The target was a DNA polymerase beta-like N-terminal domain-containing protein from Dehalococcoidia, or possibly one domain of it. Its site combined an exposed phenylalanine, several basic side chains and a glycine-rich loop, and faced the second and third helices and the tail of a 91-residue minibinder.

Target sequence: MENAAVAQVFRDLADVLERKKENPFKIRSYRRAAETIEVLPVQLEQVVSEGRLRELPGVGEAIARKITEILTTGRLQKLEELRAEMSGK

Starting binder: NEDEEAKKEFEEIIERLERLKERLEELRKKGGSEEAYKEFKKIVNALVRLFEAAEKLYAKFPEFKKEYRIIQKIEDEAQDLIFKYDKDFWR

This is the structural model for those sequences.
Amino acid sequence: MENAAVAQVFRDLADVLERKKENPFKIRSYRRAAETIEVLPVQLEQVVSEGRLRELPGVGEAIARKITEILTTGRLQKLEELRAEMSGK
Amino acid sequence: NEDEEAKKEFEEIIERLERLKERLEELRKKGGSEEAYKEFKKIVNALVRLFEAAEKLYAKFPEFKKEYRIIQKIEDEAQDLIFKYDKDFWR
Repeated sequence: MENAAVAQVFRDLADVLERKKENPFKIRSYRRAAETIEVLPVQLEQVVSEGRLRELPGVGEAIARKITEILTTGRLQKLEELRAEMSGK
Repeated sequence: NEDEEAKKEFEEIIERLERLKERLEELRKKGGSEEAYKEFKKIVNALVRLFEAAEKLYAKFPEFKKEYRIIQKIEDEAQDLIFKYDKDFWR
């Protein structure tokens, strides 16, 4: 999966959370992670394989787990759940 | 001058962030209560305001990259402290 696609997942997540008026630190953190991933000069899969994901600026334990989910499954379950809620509402 | 005042403002932001980070770690050790959760929310809101202030300051004074990198490191540390305090925060 391309870095830009992963970054967009985090931007989409931040946008949905902002519409739901979620905690601003959480929203800010996802946007910071998206920026780091977008400008990363190497493939994100390579950073994961080298065990260096936590070294990326803005990527803590929670966000690292979400990155791993996206790369291994091609999707983020939390974002899909939120989108389903927005569509039903 | 403007550069000296900006540097002092960066240093004040860093100092306030470090104090908030310490309060967050102390709160984590106490465990959960309604009073603790109210304090947690206040700390998180204060962190955001300071990170936003630092971002605006850096946009005006990009020569203070070293100071801004310190602030970004504090933000990364705060992310993990919040995770340790309330794993459901990131759900």

The structures and outcomes given here came from a computational model and remained plausible predictions, untested by experiment. Each step mutated the incumbent, the best binder up to that point.

Step 1 made Y68K + D80K in helix 3. Tyr68 had grazed target Arg28, while Asp80 had formed a salt bridge with target Arg54 and a hydrogen bond to the target's Glu61 backbone. The variant ranked worse. Neither lysine held a steady contact, and a positive charge probably suited the neighbourhood of Arg54 poorly.

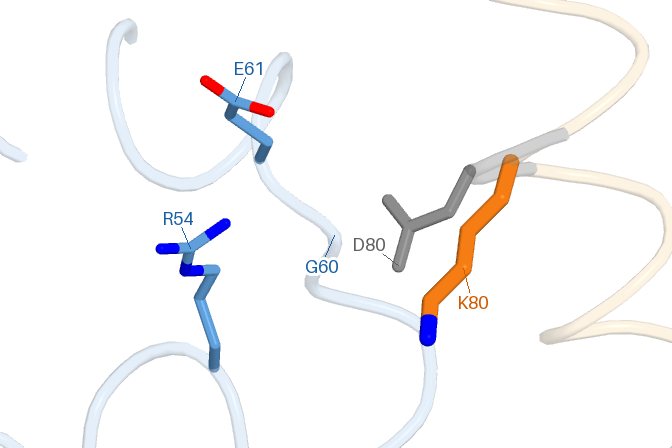
D80K is shown with target Arg54, Gly60 and Glu61, with the old side chain gray, the new one orange and the target's residues blue. Each close-up shows one of several predicted models, with close polar atoms joined by dashes; a bond that most other predictions lack is treated as absent in the text.

Step 2 combined N45Q + Q72E + Q79M. Asn45 and Gln72 had only brushed target Pro24 and Arg32, respectively. Gln79 had lain against target Phe25 and Ile63 and hydrogen-bonded to the backbone of the loop's Gly58 and Gly60. The set was predicted to weaken binding. Gln45 and Glu72 offered little contact. Met79 packed against four target residues but could not replace the hydrogen bonds, a likely cost.

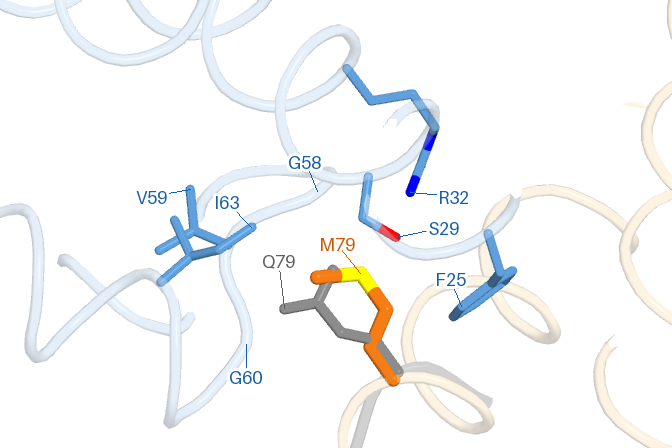
Q79M is shown with target Phe25, Ser29, Gly58, Gly60 and Ile63.

Step 3, Q79K + D80S, changed the binder's glutamine at the target's glycine loop and the aspartate paired with target Arg54. It ranked far worse, and the model could not place the binder with confidence. Losing two adjacent polar anchors may have been responsible.

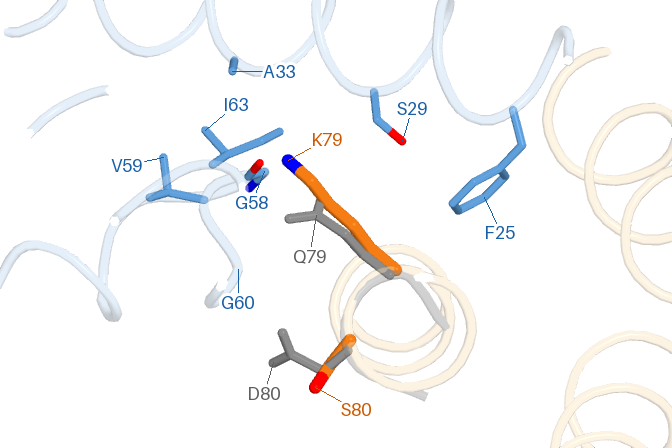
Q79K + D80S is overlaid on the earlier pose, with target Phe25, Gly58, Gly60 and Ile63.

Step 4 made E75L + Q79K + R91M. Glu75, one turn from loop-binding Gln79, had touched target Phe25 and formed salt bridges with target Arg28 and Arg32. Arg91 in the tail had skimmed target Lys26 and Lys78. The mutations were predicted to diminish binding greatly, and no reliable pose emerged. Removing an acid and adding a lysine opposite a basic surface was a plausible cause.

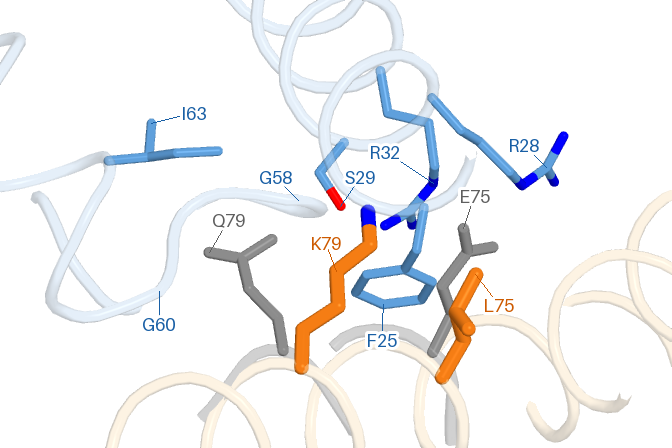
Q79K + E75L is overlaid on the earlier pose, with target Phe25, Arg28, Arg32 and Gly58.

In step 5, D80P + I82R replaced the partner of target Arg54 and an isoleucine resting on target Phe25. The result ranked far worse. Pro80 had no lasting contact, Arg82 lay against target Phe25 and Lys26, and the binder shifted, losing the bonds from its Asp76 and Gln79 to the glycine loop. Proline may have distorted helix 3, and arginine put like charge beside Lys26.

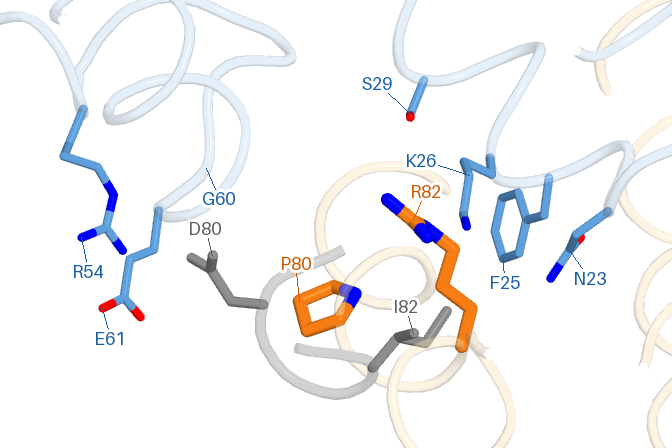
I82R + D80P is shown with target Phe25, Lys26, Arg54 and Glu61.

Step 6 added two hydroxyls through F51Y + F83Y. Phe51 in helix 2 had packed against target Phe25 and Arg28, and Phe83 in helix 3 against target Glu61 and Ala62. Binding was predicted to weaken. Tyr83 kept its neighbours, but Tyr51 lost Phe25, perhaps because a polar tip suited that hydrophobic contact poorly.

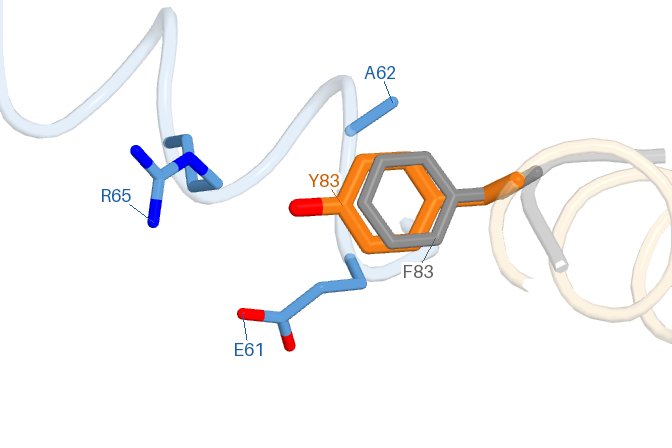
F83Y is shown with target Glu61, Ala62 and Arg65.

Step 7, E75F + F83L, replaced the glutamate bridging target Arg28 and Arg32 and the ring beside target Glu61 and Ala62. It ranked much worse. Phe75 touched target Phe25 and Arg28 without salt bridges, Leu83 moved to target Gly58, and binder Asp80 lost target Arg54. Packing apparently could not make up for the missing charge pairs.

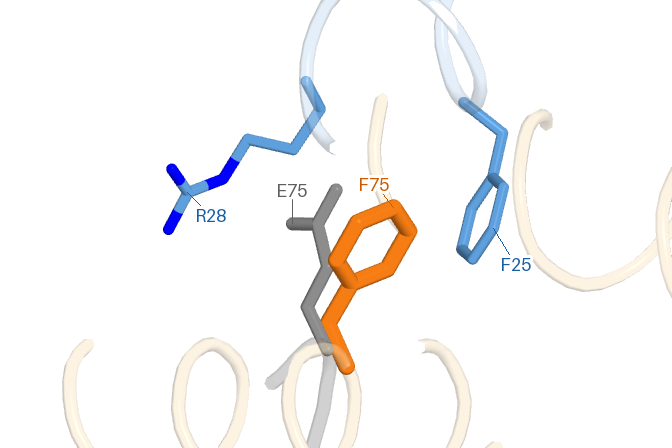
E75F is shown with target Phe25 and Arg28, the old binder overlaid on the new pose.

Step 8 made E55M + D76E + I82A. Glu55 had paired with target Arg28, Asp76 with target Arg32 and the Gly58 backbone, and Ile82 had rested on target Phe25. The trio was predicted to weaken binding sharply. Met55 scarcely reached Arg28, Glu76 kept Gly58 but lost Arg32, and Ala82 still touched Phe25. Fewer salt bridges and thinner cover for the ring could both have contributed.

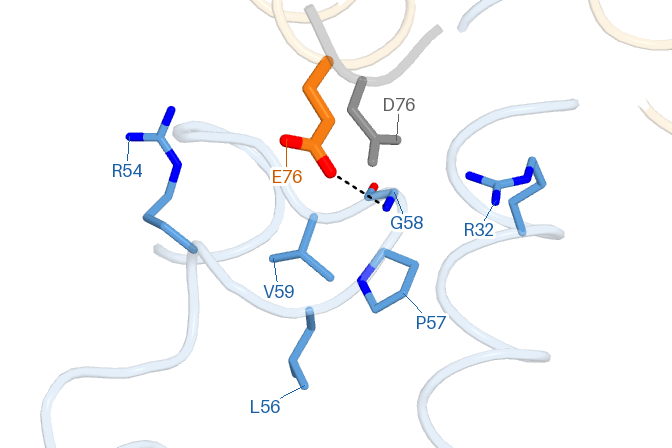
D76E is shown with target Arg32, Arg54 and the loop from Leu56 to Val59.

Step 9 brought D76Q + I82R, at the aspartate linking target Arg32 and Gly58 and the isoleucine on target Phe25. The design ranked far worse, with its placement uncertain. Glutamine may have been too long beside the loop, or arginine unwelcome near target Lys26.

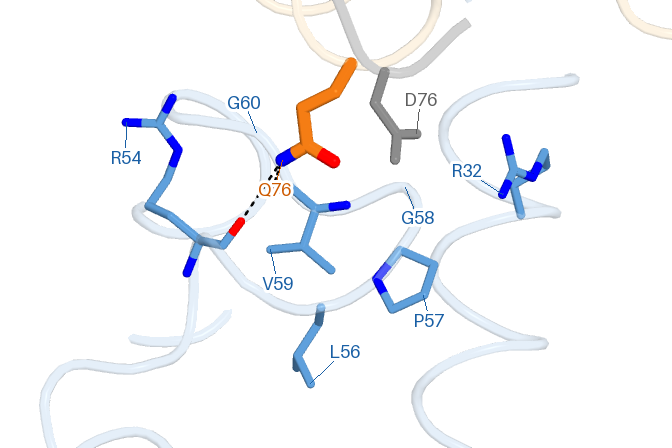
D76Q is shown with target Arg32, Arg54 and the loop from Leu56 to Gly60.

Step 10 used Q79K + F83L + R91H. The old residues had, respectively, bonded to the target's glycine loop, packed against its Glu61 and Ala62, and brushed its Lys26 and Lys78. Predicted binding was greatly diminished. As with both earlier Lys79 variants, no dependable pose formed, which cast suspicion on that lysine without isolating it.

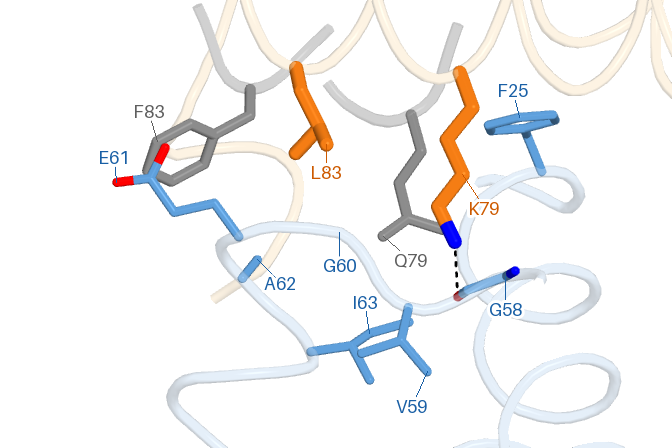
Q79K + F83L is shown with target Phe25, Gly58, Gly60, Glu61 and Ala62.

Step 11 made Q72Y + F89L + W90L. Gln72 had grazed target Arg32. In the tail, Phe89 had covered target Asn23, Phe25 and Lys26, and Trp90 target Phe25, Lys26, Ser29, Tyr30 and Ala62, both adding backbone hydrogen bonds. The variant ranked about the same and was not kept. Both leucines lost steady contact, while Tyr72 settled against target Arg32 and Pro57. Either the tail mattered less than it appeared to, or the tyrosine compensated.

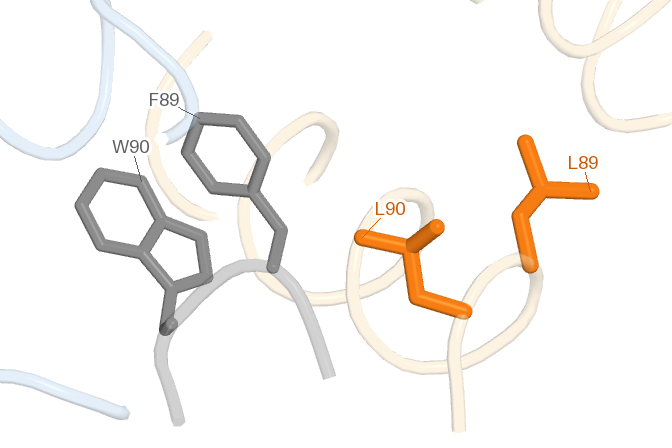
W90L + F89L is shown with the old binder overlaid on the new pose and no target residue near enough to draw.

Step 12, E55K + F83V + W90Y, altered the acid paired with target Arg28, the ring beside target Ala62 and the tail's broadly packed tryptophan. It ranked far worse and gave no trustworthy pose. Repulsion between binder Lys55 and Arg28 was one likely contributor.

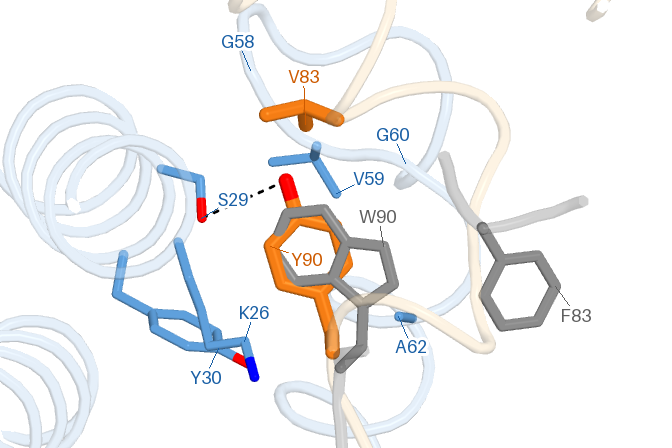
W90Y + F83V is shown with target Lys26, Ser29, Tyr30 and Ala62.

In step 13, F51L + D80N changed the ring against target Phe25 and Arg28 and the acid holding target Arg54 and the Glu61 backbone. The pair was predicted to diminish binding. Leu51 kept both neighbours, whereas Asn80 made only a hydrogen bond to Arg54, suggesting that the lost charge mattered.

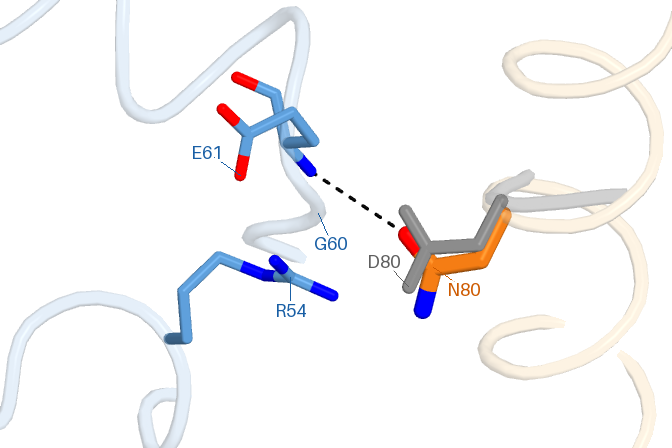
D80N is shown with target Arg54, Gly60 and Glu61.

Step 14 made V44S + F51L + E55D along helix 2, where Val44 had touched target Phe25, Phe51 target Phe25 and Arg28, and Glu55 had paired with Arg28. The set was predicted to strengthen binding and became the incumbent. Ser44 hydrogen-bonded to target Asn23, Leu51 and Asp55 preserved their predecessors' contacts, and binder Leu47 now reached Phe25. Smaller side chains may have let the helix seat better, though no mutation could be credited alone.

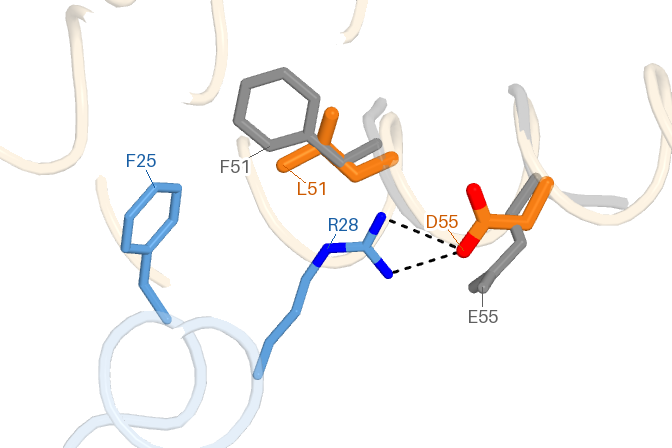
F51L + E55D is shown with target Phe25 and Arg28.

Step 15 made D76S + F83W. Asp76 had held target Arg32 and Gly58, and Phe83, in the new incumbent, had lain against target Lys26, Ser29, Tyr30 and Ala62. The variant ranked much worse. Trp83 added contact with target Phe25 and a hydrogen bond to Tyr30, but Ser76 merely brushed target Arg54, and binder Glu75 lost Arg32. Serine was probably too short to hold the loop.

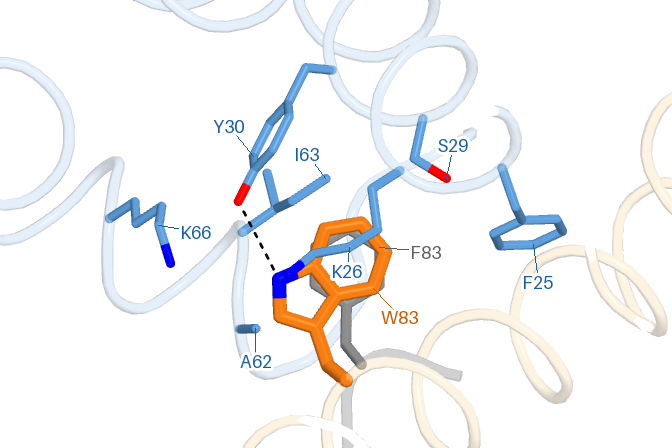
F83W is shown with target Phe25, Lys26, Ser29, Tyr30 and Ala62.

Step 16, N45D + F83M, replaced an asparagine at the edge of target Pro24 and the same well-packed phenylalanine. It was predicted to weaken binding. Asp45 remained marginal, Met83 only skimmed target Glu61 and Ala62, and binder Asp86 lost a salt bridge to target Lys26. Methionine seemed to surrender the ring's packing with nothing in return.

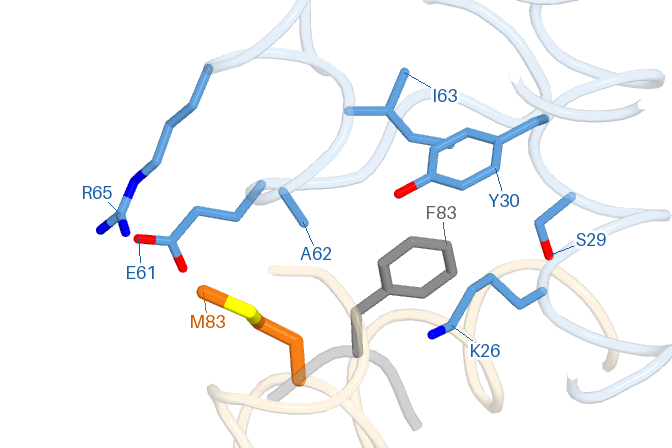
F83M is shown with target Lys26, Ser29, Tyr30, Glu61 and Ala62.

Step 17 made D76N + F83E, again at the aspartate on target Arg32 and Gly58 and the ring by target Tyr30 and Ala62. The pair was predicted to boost binding and was carried forward. Asn76 gave up the salt bridge but hydrogen-bonded to the backbone of target Arg54, Leu56, Gly58 and Val59. Glu83 paired with target Arg65, despite lying near the like-charged Glu61, and binder Tyr68 picked up Arg32. An amide both donates and accepts hydrogen bonds, which probably suited the loop, but the two mutations' shares were unresolved.

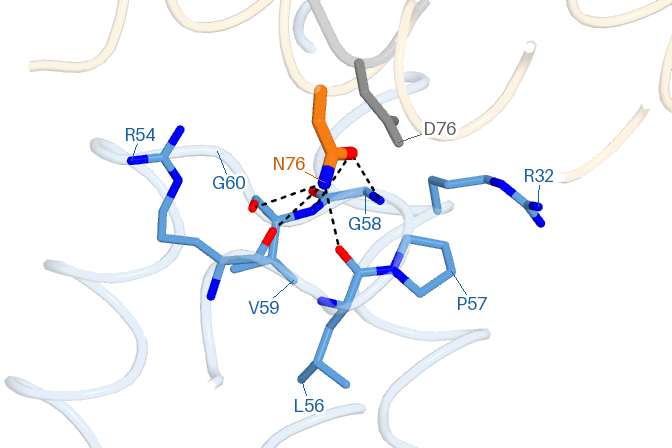
D76N is shown with target Arg32, Arg54, Leu56, Gly58 and Val59.

Step 18 made L51A + D55N, where Leu51 had packed against target Phe25 and Arg28 and Asp55 had paired with Arg28. It ranked far worse. Ala51 lost Phe25, Asn55 had only glancing contact with target Arg28 and Arg32, and the pose shifted. Helix 2 had probably lost both a hydrophobic and a charged hold.

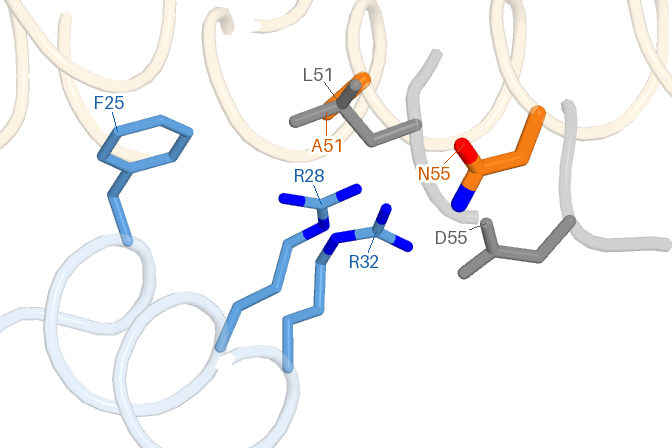
L51A + D55N is shown with target Phe25, Arg28 and Arg32.

Step 19 combined E52Y + Q79D. Glu52 had grazed target Arg28, while Gln79 had touched target Phe25 and hydrogen-bonded to target Ser29, Gly58 and Gly60. Binding was predicted to weaken greatly. Tyr52 stayed peripheral. Asp79 kept Phe25 and Ser29 and gained a salt bridge to target Lys26, but released the glycines as the binder shifted. The shorter acid presumably could not replace the amide's backbone bonds.

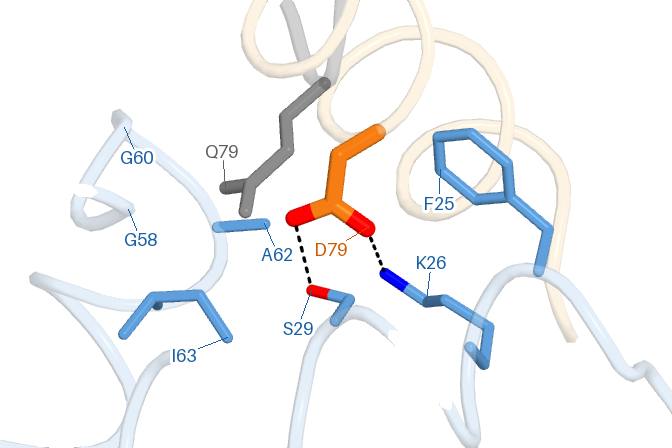
Q79D is shown with target Phe25, Lys26, Ser29, Gly58 and Gly60.

The best design was the incumbent from step 17, carrying V44S + F51L + E55D + D76N + F83E. It ranked far better than the start, and its interface was predicted with confidence.

Final binder: NEDEEAKKEFEEIIERLERLKERLEELRKKGGSEEAYKEFKKISNALVRLLEAADKLYAKFPEFKKEYRIIQKIENEAQDLIEKYDKDFWR

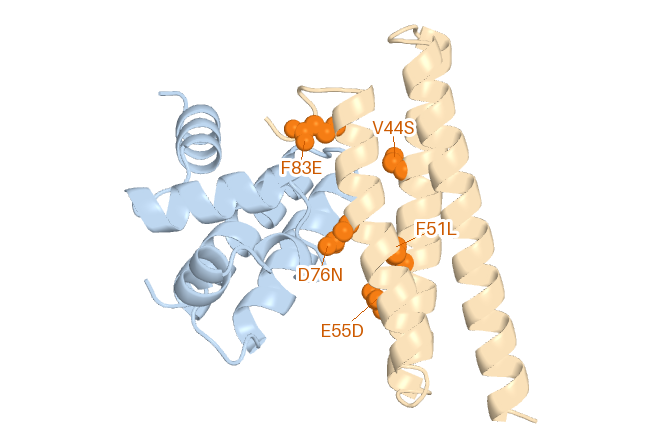
The whole final complex is shown with the target pale blue, the binder pale orange and side chains that differ from the start as orange spheres.

The predictions favored a binder that surrounded target Phe25 with hydrophobic side chains, here Leu47, Val48, Leu51 and Ile82. They favored acids at binder positions 55, 75 and 80, facing target Arg28, Arg32 and Arg54, and amides for the backbone of the target's glycine loop, a short Asn76 and a longer Gln79. Ser44 by target Asn23 and Glu83 by target Arg65 belonged to improved designs, although neither was tested alone. The tail's Phe89 and Trp90 packed extensively but were not shown to be essential.

The changes to avoid, judged from combined mutations, were new positive charges at binder positions 55, 79, 80 and 82, loss of the three main acids, proline in helix 3, and alanine beside target Phe25. Extra packing or a new salt bridge did not appear to compensate for letting go of the glycine loop's backbone.